Our target is the bacterial small ribosomal subunit protein bS6: MLLARTRGKFHRKEDTSMRTYELTIIVGPNVDEDGVNQVVENLTNFVQANNGEVASTDMWGRRTLAYPINKHREGTYVLFNLNLDPGVLVELERNLKLSERIIRYLLLVKEDS

We start from this antibody Fv: VH: QVQLQESGPGLVKPSETLSLTCTVSGFSSHNLDVHWVRQAPGKGLEWLGVINLEGNAGYNTPFTSRLTISVDTSKNQFSLKLSSVTAADTAVYYCARSEVTHIDHWGQGTLVTVSS VL: EIVLTQSPDFQSVTPKEKVTITCRASQSVLRFLHWYQQKPDQSPKLLIKHATTLEGGIPSRFSGSGSGTDFTLTINSLEAEDAATYYCQQDYNSPPTFGQGTKLEIK

Backbone model:
């Protein structure tokens, strides 16, 4: 259900507690630059639709893997810093797992520094 | 929190096979890569290889003919076998974990001495 | 294979002093450069991942900078417990490689 949007109060302390997350994804090597950009756009849209923010997106480029992932020895790395309600993480991970272009991901909560 | 523990004999004779086991606990992600890294006494760190839960392994080039890394997922155990050892293989052997990049957790290490 | 060259090999340091350790890669590793601390008779511990990101639980006196080929680990105000050997490590290209290490000792 889309929130903010309608009745969620982005700044309501009791209902929403934004946390900062680091998300690293690896996109398969058969996906060209336009396809990587589409993956990034889809993730950004999901985060925004859930009243989150993509604080940064870093395109780290193609990297050789030490072992094959789904028979691929390369992958394109993208790092996101996300501000997102922890309640959204289950659906975020579901979307990541369903993406055929994302061959691996890691989602970490960032600690204060 | 992930924990890694190496085990195996501390003394191995030249020309024999060095055999170690790493038991991993406390992980909740399917992104478990286990690395083997060794450190000769007073020397730096040397990466040996990596394996994932599906058994896909990668090895450092000098070791491809002597080194086998394997996994038994029913026991969460990762094994290292290094054949035809010499004194140059004397080292502390570590297993270590990564999920996407960078090793973030290390076992305590186990010293293996190759001596006749 | 990507060679990482650290400088200095050894440094004797005084508490509260600012310490800088460098790591130079033989070719670009983008941001796939990590820093580890190894105290005597202990396993390595991750300090900095991806050149600049402080690992959780690591004191803020540690910081990392650089990208590509030139990287720096900085300890802003050295504590006695920071006496250790420090390694940079790249995992941009297989095989992953380590620098030769930088040993810090307290005067």

The site spans a strand surface, including T24 to I26, W60 to T64, Y77 and R104 to L106, and a loop from L65 to P68. Antibody residues always carry a VH or VL label, and unlabelled residues are the target's. Numbering runs sequentially along each chain.

At the outset, VH covers Y67 and the patch around R104, while VL covers W60, R63 and T64. We rank each candidate against the parent, the best design so far. Nothing is measured in a lab: structures and outcomes alike are computed.

## VL L30K

The predicted verdict on VL L30K is essentially unchanged binding. In CDR-L1, leucine only grazes W60, whereas lysine hydrogen-bonds to its backbone. Meanwhile VL D91 loses its salt bridge with R63, so gain and loss may cancel.

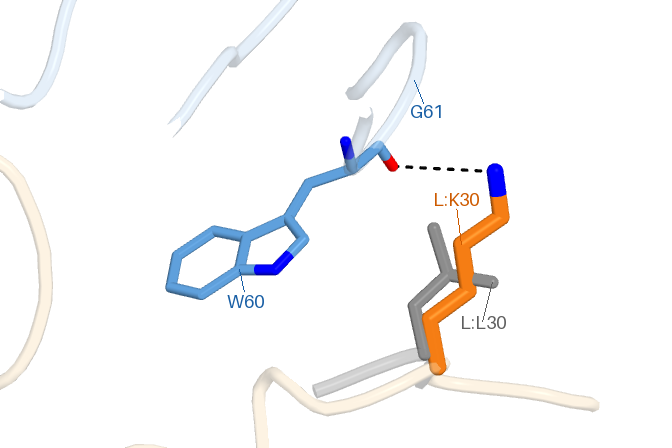
VL L30K beside W60 and G61, with the old side chain gray, the new one orange and target residues blue. Here and below, any dashes link polar atoms that lie close in one sampled model; the text follows the consensus of the predictions, so the two can differ.

## VL S94N

Should VL S94N be adopted, we expect the target to be held about equally tightly. This CDR-L3 serine skims L65 and A66. The longer asparagine hydrogen-bonds to the L65 backbone and rests against A66, yet those added contacts bring no clear benefit.

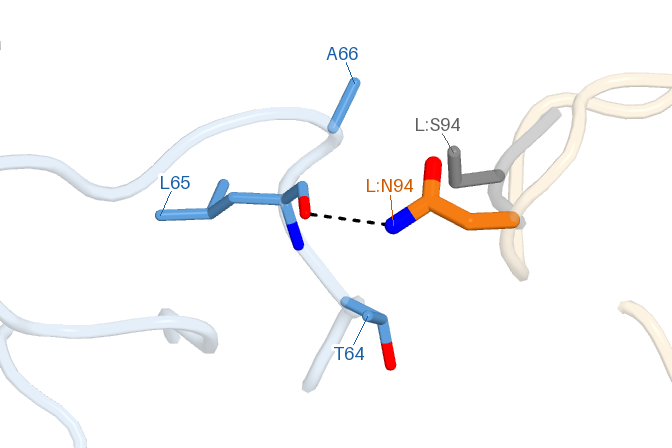
VL S94N with T64, L65 and A66.

## VH V100Y

Judged against the parent, the VH V100Y candidate's predicted hold is far looser. This CDR-H3 valine nestles among T24, I26, Y77, R104 and L106. The tyrosine version cannot be placed reliably, so we can only suspect that a big, rigid ring fits poorly here.

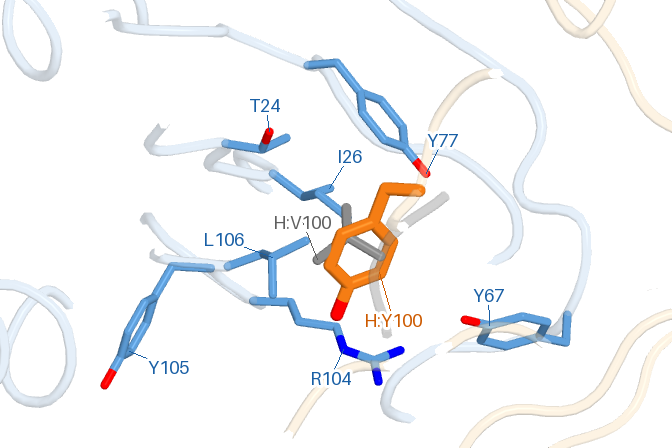
VH V100Y among T24, I26, Y77, R104 and L106.

## VH G58R

With VH G58R, the binder is predicted to be looser than the parent. The CDR-H2 glycine lies just within reach of A66 and Y67. Arginine may be too bulky beside that loop, but we have no trustworthy structure to check.

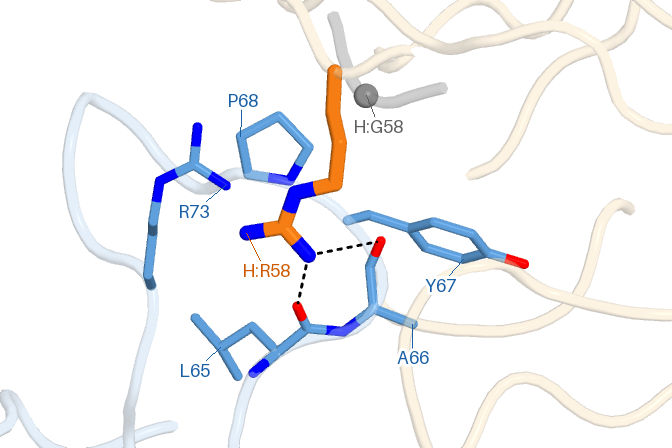
VH G58R near the target loop from L65 to P68.

## VH N31Y

Consider VH N31Y, which is predicted to leave binding much as it is. In CDR-H1, asparagine leans on R104 and hydrogen-bonds to the Y105 backbone. Tyrosine keeps the packing without that bond, which suggests the bond is dispensable.

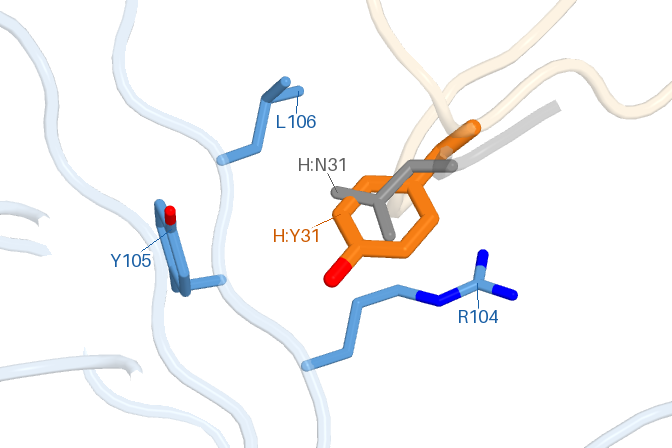
VH N31Y beside R104, Y105 and L106.

## VL L30I

If we introduce VL L30I, we see steady predicted binding. Isoleucine sits more fully against W60 than leucine does. Losses elsewhere may offset that: VH V100 leaves I26, VH T101 leaves Y77, and the salt bridge from VL D91 to R63 breaks.

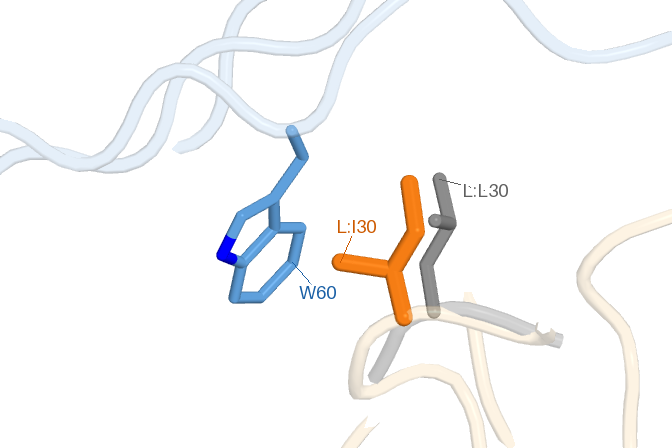
VL L30I next to W60.

## VL T53Y

The computed verdict on VL T53Y is little change in binding. The CDR-L2 threonine hardly reaches E22. Tyrosine hydrogen-bonds to D58 and lies against D58 and L79, while the VH V100 backbone gains a hydrogen bond to Y77. The contacts don't explain why nothing improves.

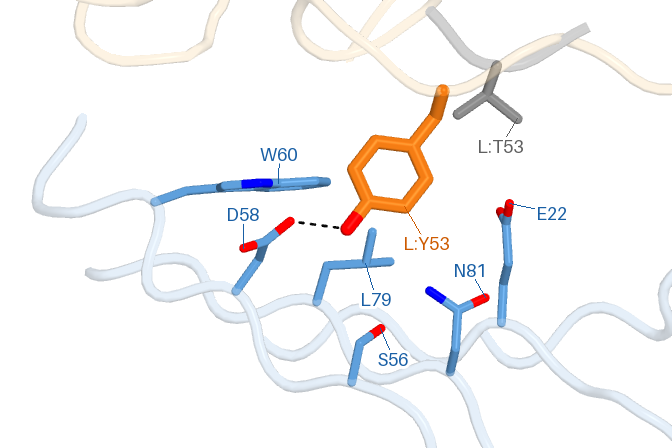
VL T53Y with E22, D58 and L79.

## VH N31A

Should we adopt VH N31A, the modelled grip stays about the same. Alanine gives up asparagine's packing and its bond to Y105, but its backbone hydrogen-bonds to R104, a link VH E99 loses. VH H30 now meets Y105 and the VL S94 backbone bonds to T64, so small rearrangements may compensate.

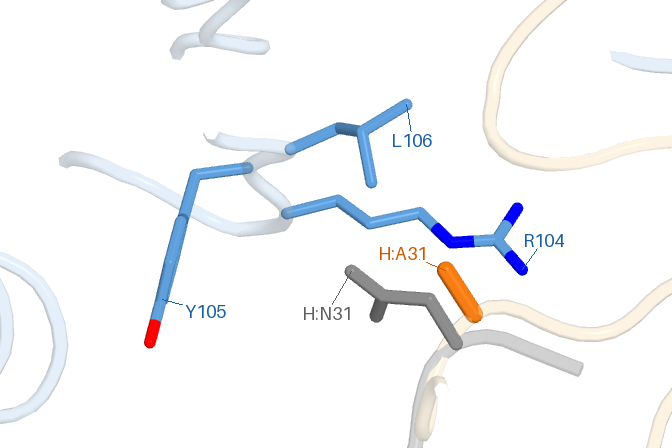
VH N31A alongside R104, Y105 and L106.

## VH N52D

Against the parent, the predicted hold of VH N52D is neither firmer nor looser. Both side chains rest on Y67 from CDR-H2, so the added charge seems tolerated. Elsewhere, VH H30 picks up Y105 and VL D91 loses its salt bridge with R63. Our parent is still the starting design.

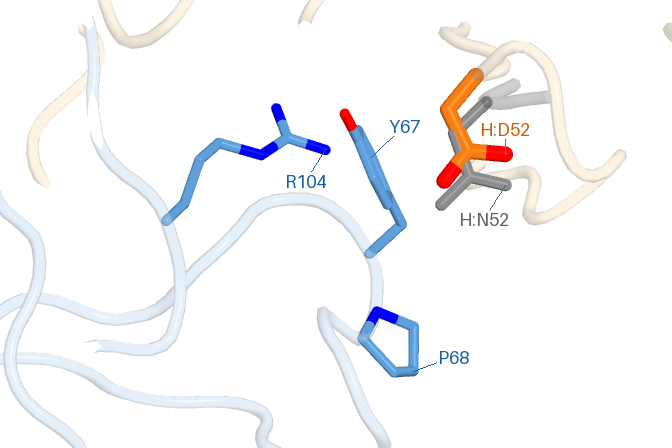
VH N52D near Y67, P68 and R104.

## VH V100M

For VH V100M, the prediction is a tighter binder than the parent. Methionine keeps valine's contacts with T24, I26, R104 and L106, gives up Y77, and reaches I25 and Y105. A long, flexible, nonpolar chain can plausibly follow this largely hydrophobic surface, where valine may fall short and tyrosine may be too stiff. This candidate becomes the parent.

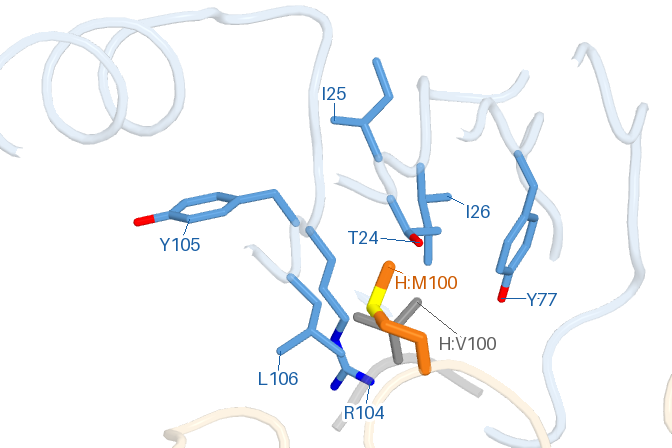
VH V100M amid T24 to I26, Y77 and R104 to L106.

## VH E99M

Now consider VH E99M, which we expect to leave binding alone. This CDR-H3 glutamate lies against L106, and methionine extends that contact to L108. Its neighbour VH M100 slips off I25, however, perhaps cancelling the gain. We keep the parent.

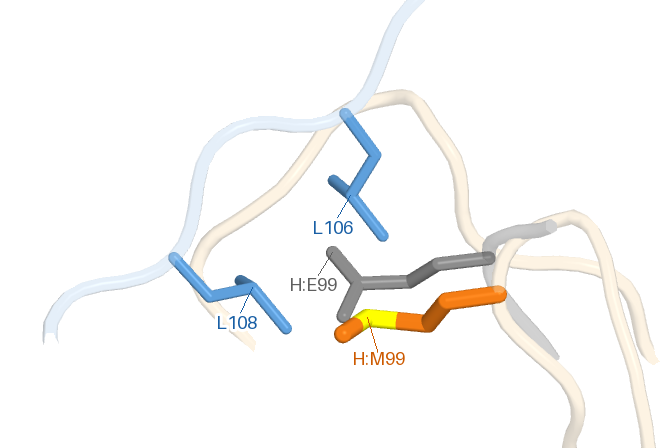
VH E99M with L106 and L108.

## VH N56T and VH E99L

If we introduce VH N56T and VH E99L together, we see tighter predicted binding. In CDR-H2, threonine keeps asparagine's contact with Y67 and adds P68. In CDR-H3, leucine replaces a charged side chain against the nonpolar L106. VH N31 also reaches L106, and the VH M100 backbone hydrogen-bonds to Y77, although VH D33 loses its salt bridge with R104.

Better hydrophobic matching could explain the gain, but we can't credit either mutation alone. Both carry forward.

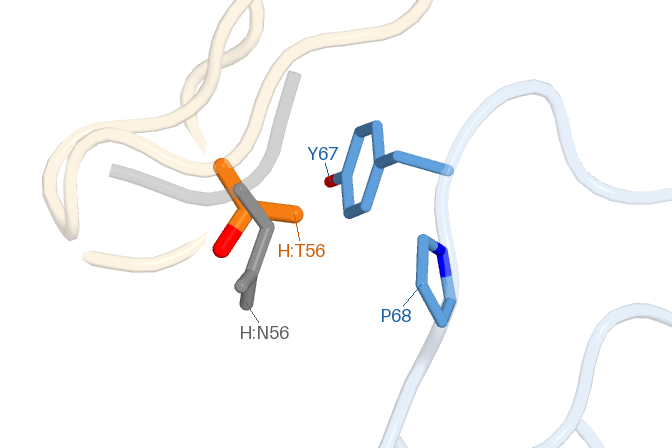
VH N56T beside Y67 and P68.

## VL Y92K

The predicted verdict on VL Y92K is improved binding. The CDR-L3 tyrosine lies against R63. Lysine instead runs along R62 and hydrogen-bonds to its backbone, while the backbone-to-backbone bond with T64 persists. VL D91 also regains its salt bridge with R63, which the parent lacks.

A positive charge beside arginines looks unpromising, but the slimmer chain may reach the backbone while leaving R63 room to pair. This is our new parent.

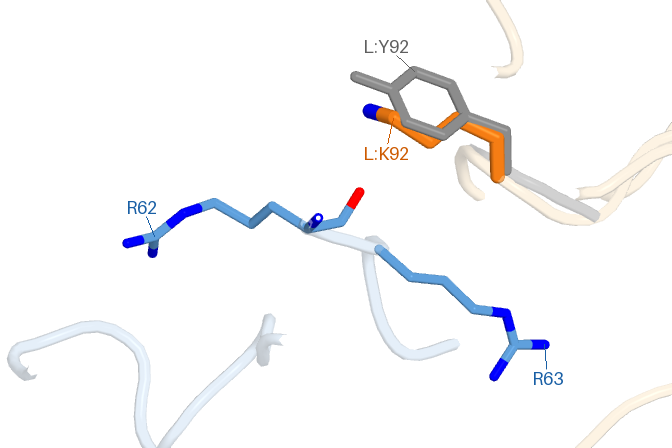
VL Y92K with R62 and R63.

## VH M100Y and VL N93Y

Should VH M100Y and VL N93Y be adopted, we expect the target to be held more weakly. VH Y100 keeps I26 and R104 to L106 but loses T24 and I25, and its backbone hydrogen bond moves from Y77 to R63. In CDR-L3, VL Y93 merely brushes T64, where asparagine makes a hydrogen bond. VL L30 also leaves G61, and VL K92 stops packing against R62.

The earlier VH V100Y result makes the CDR-H3 ring a suspect, though either mutation could contribute. We keep neither.

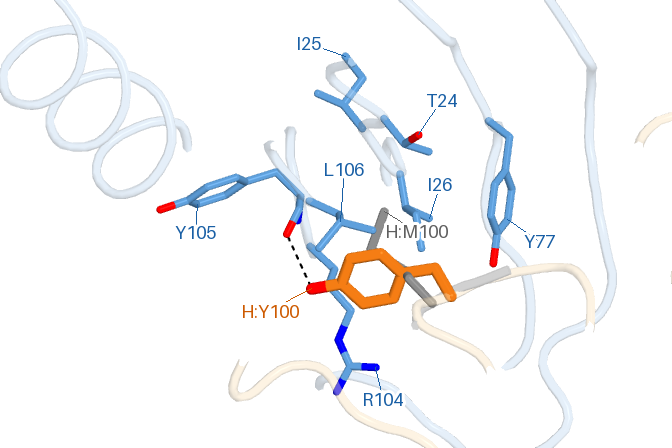
VH M100Y among T24 to I26, Y77 and R104 to L106.

## VH V50I and VL F32I

Judged against the parent, the candidate with VH V50I and VL F32I has a looser predicted hold. In CDR-H2, isoleucine meets Y67 as valine does. In CDR-L1, isoleucine keeps W60 and R63 but loses phenylalanine's reach to G61 and Y77. VL D91 no longer packs against R63, and VL N93 loses its bond to T64.

VH T101 gains W60, and VL S94 gains A66 and a backbone bond to T64, apparently without making up the difference. Losing the broad aromatic face is a plausible cause, but neither mutation is tested alone. The parent stands.

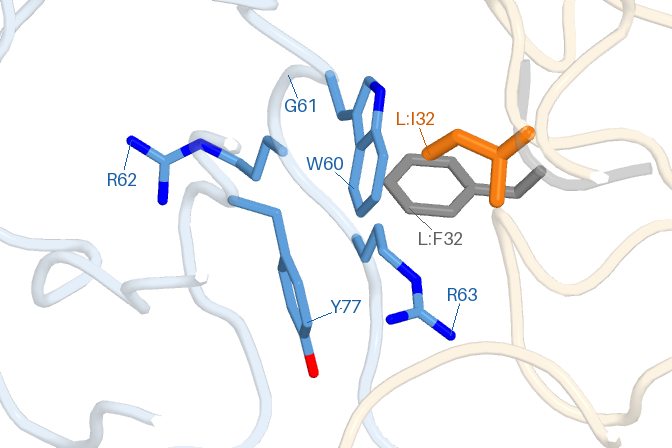
VL F32I beside W60 to R63 and Y77.

## What the target asks of a binder

The best design carries VH N56T, VH E99L, VH V100M and VL Y92K, and its predicted binding ranks far above the starting design's.

Here is its sequence: VH: QVQLQESGPGLVKPSETLSLTCTVSGFSSHNLDVHWVRQAPGKGLEWLGVINLEGTAGYNTPFTSRLTISVDTSKNQFSLKLSSVTAADTAVYYCARSLMTHIDHWGQGTLVTVSS VL: EIVLTQSPDFQSVTPKEKVTITCRASQSVLRFLHWYQQKPDQSPKLLIKHATTLEGGIPSRFSGSGSGTDFTLTINSLEAEDAATYYCQQDKNSPPTFGQGTKLEIK

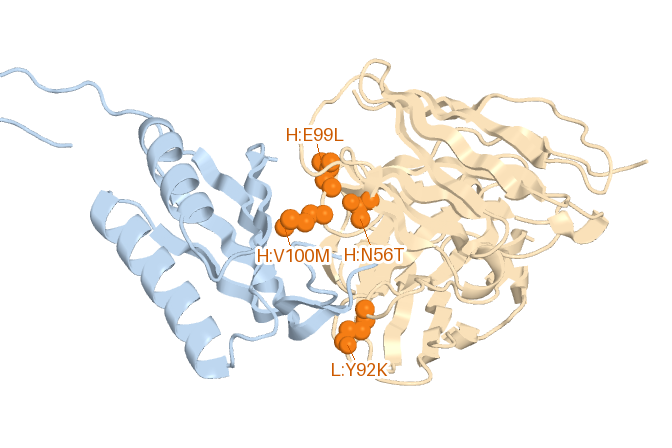
The whole final complex, with the target pale blue, the binder pale orange and side chains that differ from the start as orange spheres.

The predictions favor a flexible, nonpolar methionine at VH 100, spanning T24 to I26 and R104 to L106. They favor lysine at VL 92 for the R62 backbone, flanked by the acidic VL D91 pairing with R63 and the polar VL N93 bonding to T64. They also favor threonine at VH 56 with leucine at VH 99, taken as a pair. Around these, the aromatic VL F32 spans W60, G61, R63 and Y77, while VH D33, VH V50 and VH N52 surround Y67.

They argue against tyrosine at VH 100 and arginine at VH 58 and, less certainly, against replacing VL F32 or VL N93. The mutations tried at VH 31 and 52 and at VL 30, 53 and 94 make little predicted difference, even when they add contacts. On this target, a side chain's fit seems to matter more than how much it touches.